Biochemist: The target is a STAS domain-containing protein from Pseudomonadota: MQTLTIEDELTIFTAADQKPHLLAFLNSADDLEINLSKVEEMDTAGLQLLILIKREAAQADKKLRFVMHSKVVLEILELANLTTAFGDQVILAHNEE

The starting antibody Fv is: VH: QVQLQESGPGLVKPSETLSLTCTVSGFNIGDHSHHWVRQAPGKGLEWLGVIDFLGFTGYNTPFTSRLTISVDTSKNQFSLKLSSVTAADTAVYYCARMGNVVIDHWGQGTLVTVSS VL: EIVLTQSPDFQSVTPKEKVTITCRASQSVGTKLHWYQQKPDQSPKLLIKHASTLHSGIPSRFSGSGSGTDFTLTINSLEAEDAATYYCQQQKRGGITFGQGTKLEIK

Predicted complex (target, then binder):
């Protein structure tokens, strides 16, 4: 299992630079973990990047989970009504564990 | 070579919509976020907004009701529309690219004058 | 909103002098502060990124320092071509703001 930690911000300003790093991380193993404990800022663009990466992982038969959610990550998930419905179709399409 | 070029009408009537296009070359438009910034004559720089590779936008608060930014990746273009313009919207408009989490390239700018 | 206040607004300077421009943020921006140079009738040009990193192709007489709320741009031996307006810019808390600018003119 390989773990990648995202630091600082996951926002419309950073998502484009983060995307190739996350895609490369998907190739590092078949069992993958992204640690969100050090994410200090997040917006909807950041959330959609995580959804994209989860989808890419599922298409490549990779097992990917997100762990250690920081307060700001949990707040955006609650605003998007995704905390209680982390099985929302946008997210759940890639969450088959 | 990274290049950005603004294009559009240089004169716009009050109450109409200001519309500009930025054409990019020398890089993949989908690998960056893109910005619009303006500068009124003799004034400082004012950030208008950003669009990312997925088409999500963020707007500076004073402009949220009037500003639309869009992207067409097949044409290597992103665009600005600012509705209900007044003389206060007269400015040089710049498009810009963000790389390595910093705006690292700017277009040459285009003056848009709002006048009857 | 994070407000950036530059000082001074204007300075008349002599070539070969050391020039210091300050930028103060109303809240901490960490090191997410950048410096731009704008010569008359030109677009802005990136000088310093992430508070202290010199952008590629920028002369070494330019340097930046600071973190949090207080930042400094230094020109260690001013040249005539450095006559321009200088802007600091931050991008924390989901938005971008610029300082009001510092105009340098040659005496």
């Amino acid at each position: 299992m390989q773990t990648l930690t995202i630091e600082d911000e996951l926002t419309i300003f950073t998502a484009a630079d983060q995307k190739p790093h996350l895609l490369a991380f998907l190739n590092s193993a078949d069992d993958l973990e992204i640690n969100l404990s050090k994410v200090e800022e997040m917006d909807t663009a950041g959330l959609q990047l995580l959804i994209l990466i989860k989808r890419e992982a599922a298409q490549a038969d990779k097992k990917l989970r997100f762990v250690m959610h920081s307060k700001v990550v949990l707040e955006i998930l609650e605003l998007a009504n995704l905390t209680t419905a982390f099985g929302d179709q946008v997210i759940l399409a890639h969450n088959e564990e | 070579q990274v290049q950005l070029q603004e294009s559009g009408p240089g004169l716009v009537k009050p109450s109409e919509t200001l519309s500009l296009t930025c054409t990019v070359s020398g890089f993949n438009i989908g690998d960056h976020s893109h910005h619009w910034v303006r500068q009124a004559p003799g004034k400082g720089l004012e950030w208008l907004g950003v669009i990312d590779f997925l088409g999500f936008t963020g707007y500076n608060t004073p402009f949220t009701s009037r500003l639309t930014i869009s992207v067409d990746t097949s044409k290597n273009q992103f665009s600005l529309k600012l509705s209900s313009v007044t003389a206060a919207d007269t400015a040089v408009y710049y498009c810009a690219r963000m790389g390595n989490v910093v705006i690292d390239h700017w277009g040459q700018g285009t003056l848009v004058t709002v006048s009857s | 909103e994070i407000v950036l206040t530059q000082s001074p607004d204007f300075q008349s300077v002599t070539p070969k002098e050391k020039v210091t421009i300050t930028c103060r943020a109303s809240q901490s921006v960490g090191t997410k502060l950048h410096w731009y140079q704008q010569k008359p009738d030109q677009s802005p040009k990136l000088l310093i990124k992430h508070a202290s990193t010199l952008h590629s192709g920028i002369p070494s007489r330019f340097s930046g320092s600071g973190s949090g709320t207080d930042f400094t741009l230094t020109i260690n031996s001013l040249e005539a071509e450095d006559a321009a307006t200088y802007y600091c810019q931050q991008q924390k808390r989901g938005g971008i703001t610029f300082g009001q600018g510092t105009k340098l003119e040659i005496k």

How does it sit?

Structural biologist: The structures and the effects on binding are all computer predictions, not measurements. Numbering is sequential along each chain; binder residues are marked VH or VL, and the rest are the target's.

VH H35, VH W47, VH V50, VH M98 and VL I96 surround F13, while VH V50 and VH D52 meet I12. VH F53, VH L54 and VH F56 lie against helices, and CDR-H3 hydrogen-bonds to D17. VL K32 forms salt bridges with D8 and E9.

Biochemist: What does VH V101Y do?

Structural biologist: It scores above the start and becomes the parent sequence. This CDR-H3 residue keeps its contacts with T14 and D17, including a backbone hydrogen bond to D17, and now reaches Q18. The ring probably covers more of the surface.

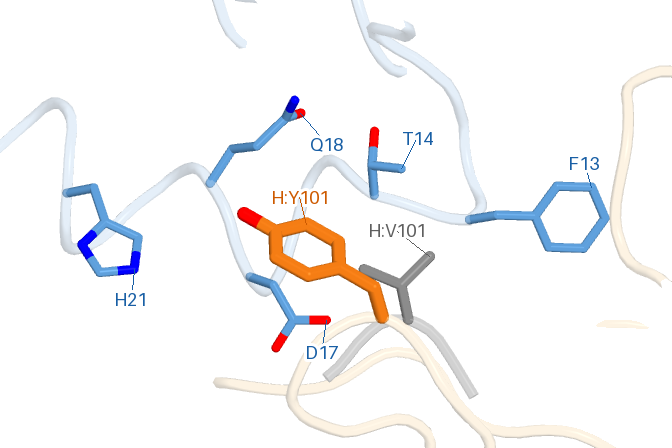
VH V101Y near T14, D17 and Q18, with the old side chain gray, the new one orange and target residues blue. Each close-up shows one of several predicted models, with close polar atoms joined by dashes; the text goes by what most predictions agree on, which may be fewer bonds.

Biochemist: And VL R93N, in CDR-L3?

Structural biologist: It scores about level, so the parent sequence stays. Arginine's packing against E41 goes, but the backbone hydrogen bond to it remains, suggesting the side chain contributes little.

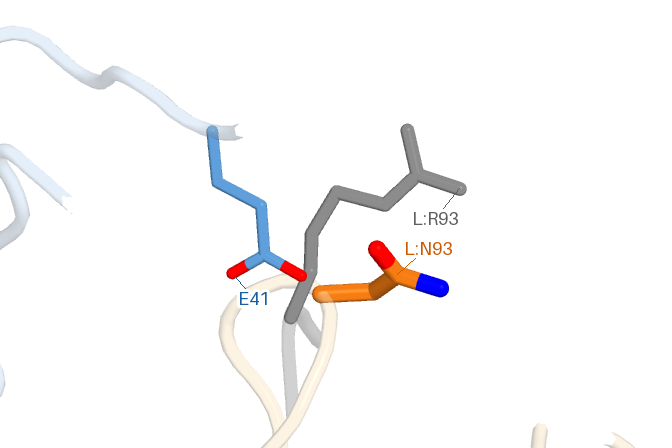
VL R93N beside E41.

Biochemist: How does VH N100V fare?

Structural biologist: It scores far below the parent sequence. The asparagine makes a backbone hydrogen bond to D17, and the variant cannot be placed reliably. A branched side chain may distort CDR-H3, but that is conjecture.

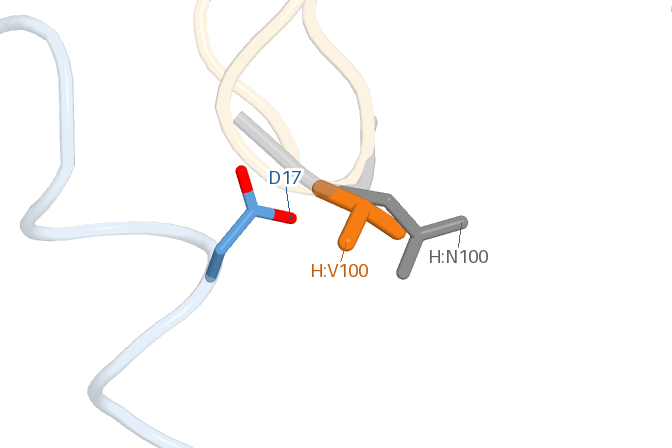
VH N100V near D17, with the variant overlaid on the earlier pose.

Biochemist: What about VH G99P, next door?

Structural biologist: This also scores far below. Glycine only grazes D17, and the proline variant has no dependable pose. The loop may need a backbone shape that glycine allows and proline forbids.

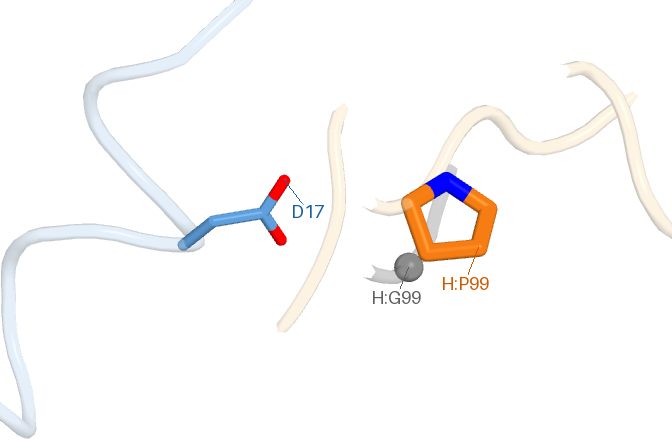
VH G99P near D17.

Biochemist: And VH Y101I?

Structural biologist: Isoleucine scores below tyrosine, which stays. Tyrosine lies against T14, D17 and Q18, whereas this variant's placement is too uncertain to read. Like valine, isoleucine may be a poor substitute for a broad ring.

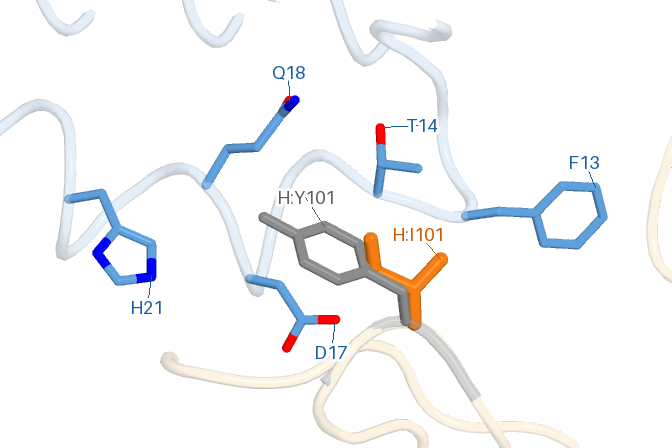
VH Y101I near T14, D17 and Q18.

Biochemist: What happens with VL G95Q?

Structural biologist: It scores above the parent sequence and is carried forward. Either residue at this CDR-L3 position hardly reaches F13, but VH V50 and VL Q91 gain contact with that ring relative to the parent sequence, so the benefit may be indirect.

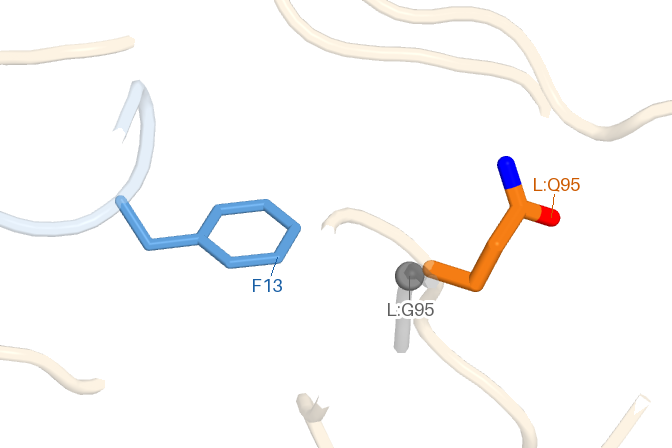
VL G95Q near F13.

Biochemist: How about VH Y101L?

Structural biologist: Leucine scores far below tyrosine. Both touch T14 and D17 here and keep the backbone hydrogen bond, so the contacts don't explain the gap. Still, a third aliphatic residue trailing tyrosine suggests a preference for its flat ring or its hydroxyl.

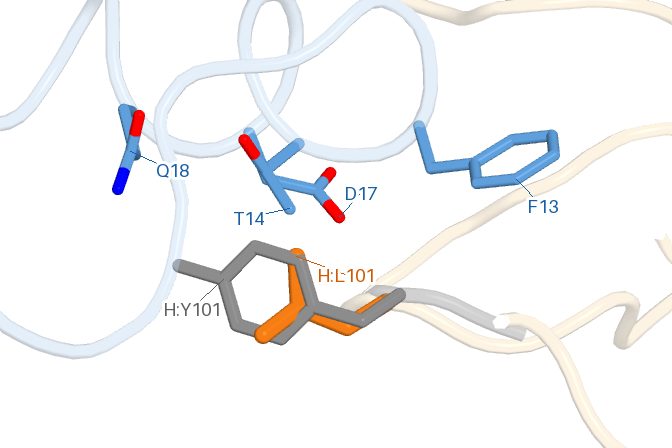
VH Y101L near T14 and D17.

Biochemist: What does VH D31I + VL Q95M give?

Structural biologist: The pair scores below the parent sequence and is dropped. Before and after, the CDR-H1 position only brushes A16, and the CDR-L3 position F13. VL K92 even gains packing and a salt bridge with E41. Nothing there accounts for the decline, and neither mutation can be singled out.

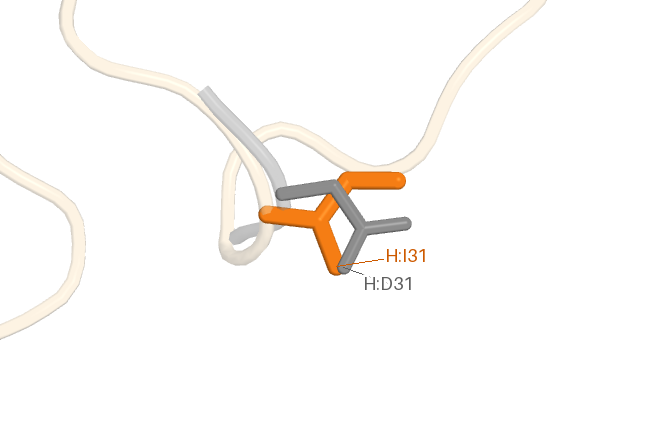
VH D31I, with the old binder overlaid on the new pose and no target residue close enough to draw.

Biochemist: And VH F56V + VL G94S?

Structural biologist: Together they score above the parent sequence, and both are kept. In CDR-H2, the smaller valine retains T44 and Q48 and adds A45. In CDR-L3, glycine scarcely meets F13 and E41, while serine hydrogen-bonds to D43, a natural partner for a hydroxyl. Elsewhere, the salt bridge to E41 passes from VL K32 to VL K92, and VH V50 leaves F13. Either mutation, or both, could be responsible.

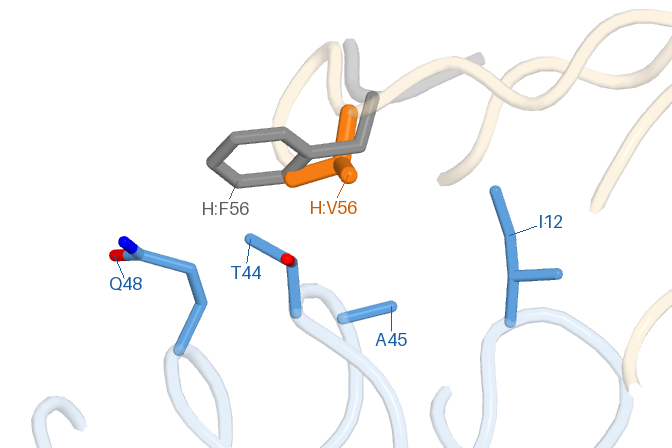
VH F56V near T44, A45 and Q48.

Biochemist: What about VH S33R, in CDR-H1?

Structural biologist: That variant scores far below the parent sequence. Serine sits at the fringe of I12 and A16. Arginine hydrogen-bonds to the backbone of I12 and F13, presses against F13 and forms a salt bridge with D17. However, VH H35 loses F13, and VH F53 loses A15 and K19. The long side chain seems to gain its contacts by disrupting its neighbors' fit.

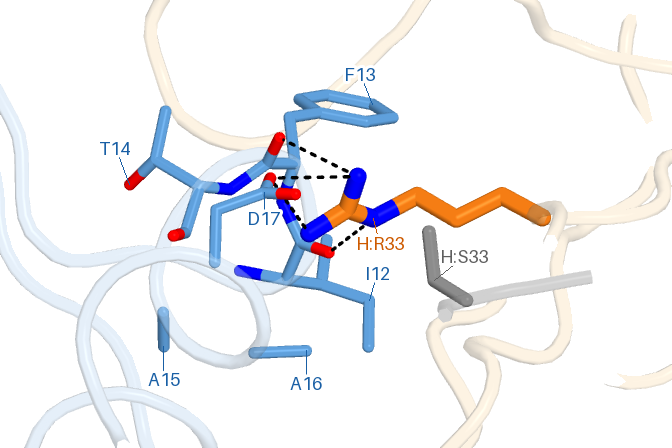
VH S33R near I12, F13, A16 and D17.

Biochemist: And VL R93K?

Structural biologist: The two score about the same, and arginine stays. The backbone hydrogen bond to E41 persists, as with asparagine, again suggesting that the main chain does the work.

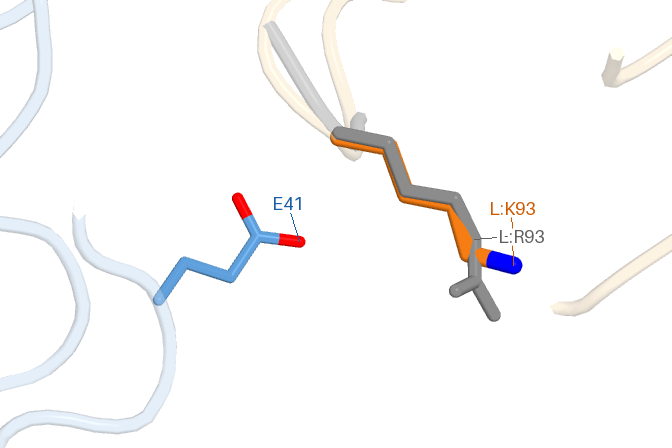
VL R93K beside E41.

Biochemist: How does VH V50W do?

Structural biologist: Tryptophan scores far below valine at this CDR-H2 position. It keeps I12 and adds A45, but VH V56 loses A45 and framework residue VH W47 loses F13. Despite some new contacts elsewhere, the bulky ring probably crowds the site.

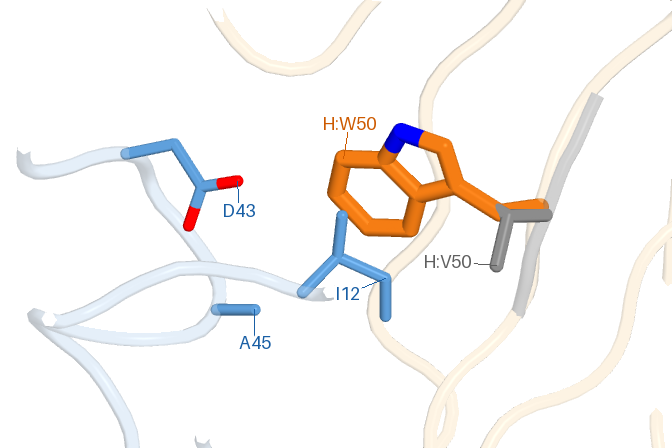
VH V50W near I12, D43 and A45, with the old binder overlaid on the new pose.

Biochemist: What about VH G58F?

Structural biologist: It scores above the parent sequence and replaces it. Glycine hardly reaches I12 from this part of CDR-H2, whereas phenylalanine rests against I12 and D43, plausibly filling vacant space. VH V56 also gains I12, VH G30 makes a backbone hydrogen bond to K19, and VL K32 regains its salt bridge to E41. VH W47 loses F13 here too, so that loss alone need not be costly.

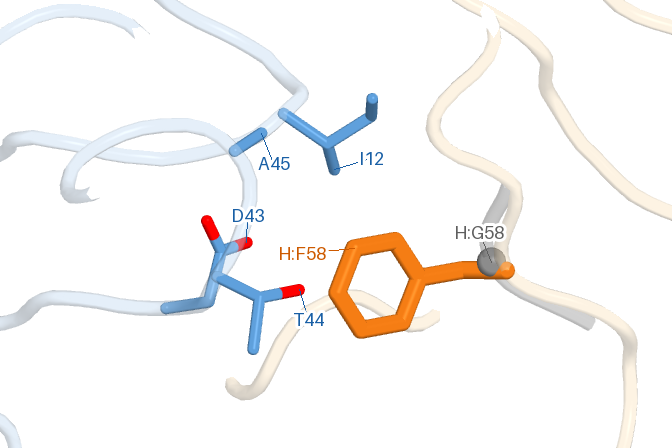
VH G58F near I12 and D43.

Biochemist: And VH Y101S + VL S94P?

Structural biologist: This combination scores far below the parent sequence. VH S101 hydrogen-bonds to D17 and the F13 backbone, but lacks tyrosine's packing against T14 and D17. VL P94 gives up the hydrogen bond to D43, and VL K92 and VL R93 lose their bonds to E41. Both mutations remove contacts, so their shares can't be separated.

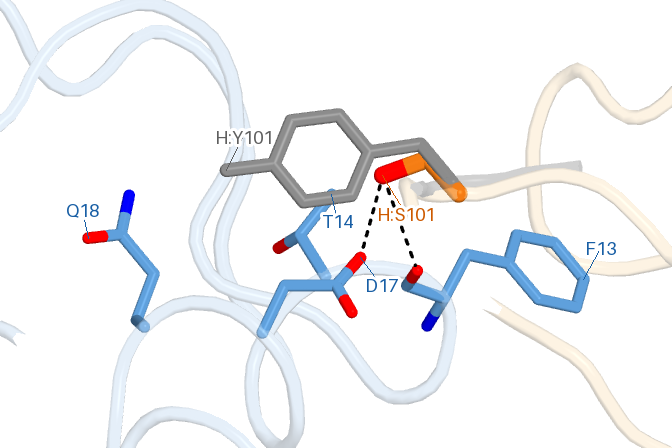
VH Y101S near F13, T14 and D17.

Biochemist: What does VL S94K do?

Structural biologist: Lysine scores below serine, which stays. It touches D43 but forms neither serine's hydrogen bond nor a salt bridge. A short, well-placed donor apparently suits this aspartate better than a long, oppositely charged side chain.

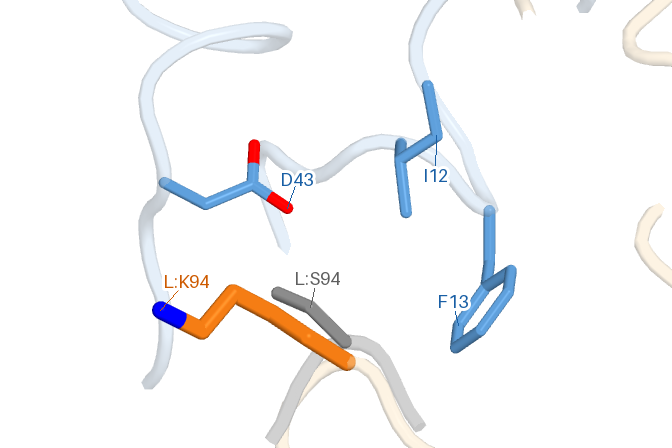
VL S94K near I12, F13 and D43.

Biochemist: And VL Q91M?

Structural biologist: It scores roughly even with the parent sequence and isn't kept. Both residues lie against F13 from CDR-L3, so similar length may be enough. Nearby, VL K92 gains a salt bridge to E9, while VL K32 loses one to E41.

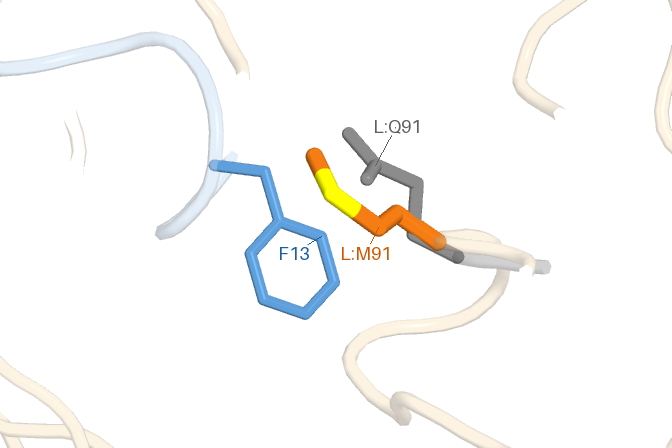
VL Q91M beside F13.

Biochemist: Which design comes out best overall?

Structural biologist: The one carrying VH F56V + VH G58F + VH V101Y + VL G94S + VL G95Q. It scores far above the start, and its interface is predicted with confidence.

Its sequence is: VH: QVQLQESGPGLVKPSETLSLTCTVSGFNIGDHSHHWVRQAPGKGLEWLGVIDFLGVTFYNTPFTSRLTISVDTSKNQFSLKLSSVTAADTAVYYCARMGNYVIDHWGQGTLVTVSS VL: EIVLTQSPDFQSVTPKEKVTITCRASQSVGTKLHWYQQKPDQSPKLLIKHASTLHSGIPSRFSGSGSGTDFTLTINSLEAEDAATYYCQQQKRSQITFGQGTKLEIK

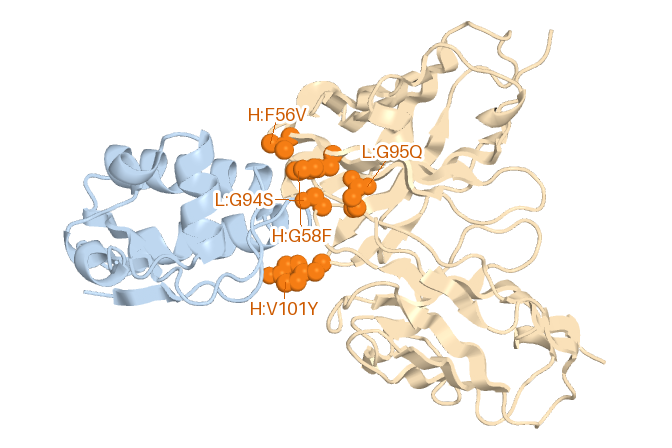
The whole final complex, with the target pale blue, the binder pale orange and side chains that differ from the start as orange spheres.

Biochemist: So what does this target want from a binder?

Structural biologist: The predictions favor snug packing around the loop residues I12 and F13. For I12, that means compact VH V50 and VH V56 alongside aromatic VH F58, while VH H35, VH M98, VL Q91 and VL I96 enclose F13. VL Q95 seems to help indirectly.

At T14 and D17, they favor VH Y101, with VH G99 and VH N100 left intact. The acidic residues are met by VL K32 at D8, E9 and E41, VL K92 at E41, and the small, polar VL S94 at D43. VL positions 91 and 93 tolerate the substitutions tried.

They disfavor bulky residues at VH 33 and VH 50, proline at VH 99, valine at VH 100, aliphatic residues at VH 101 and lysine at VL 94. Added size seems to help predicted binding where there is room, and to hurt where it displaces neighbors that already fit.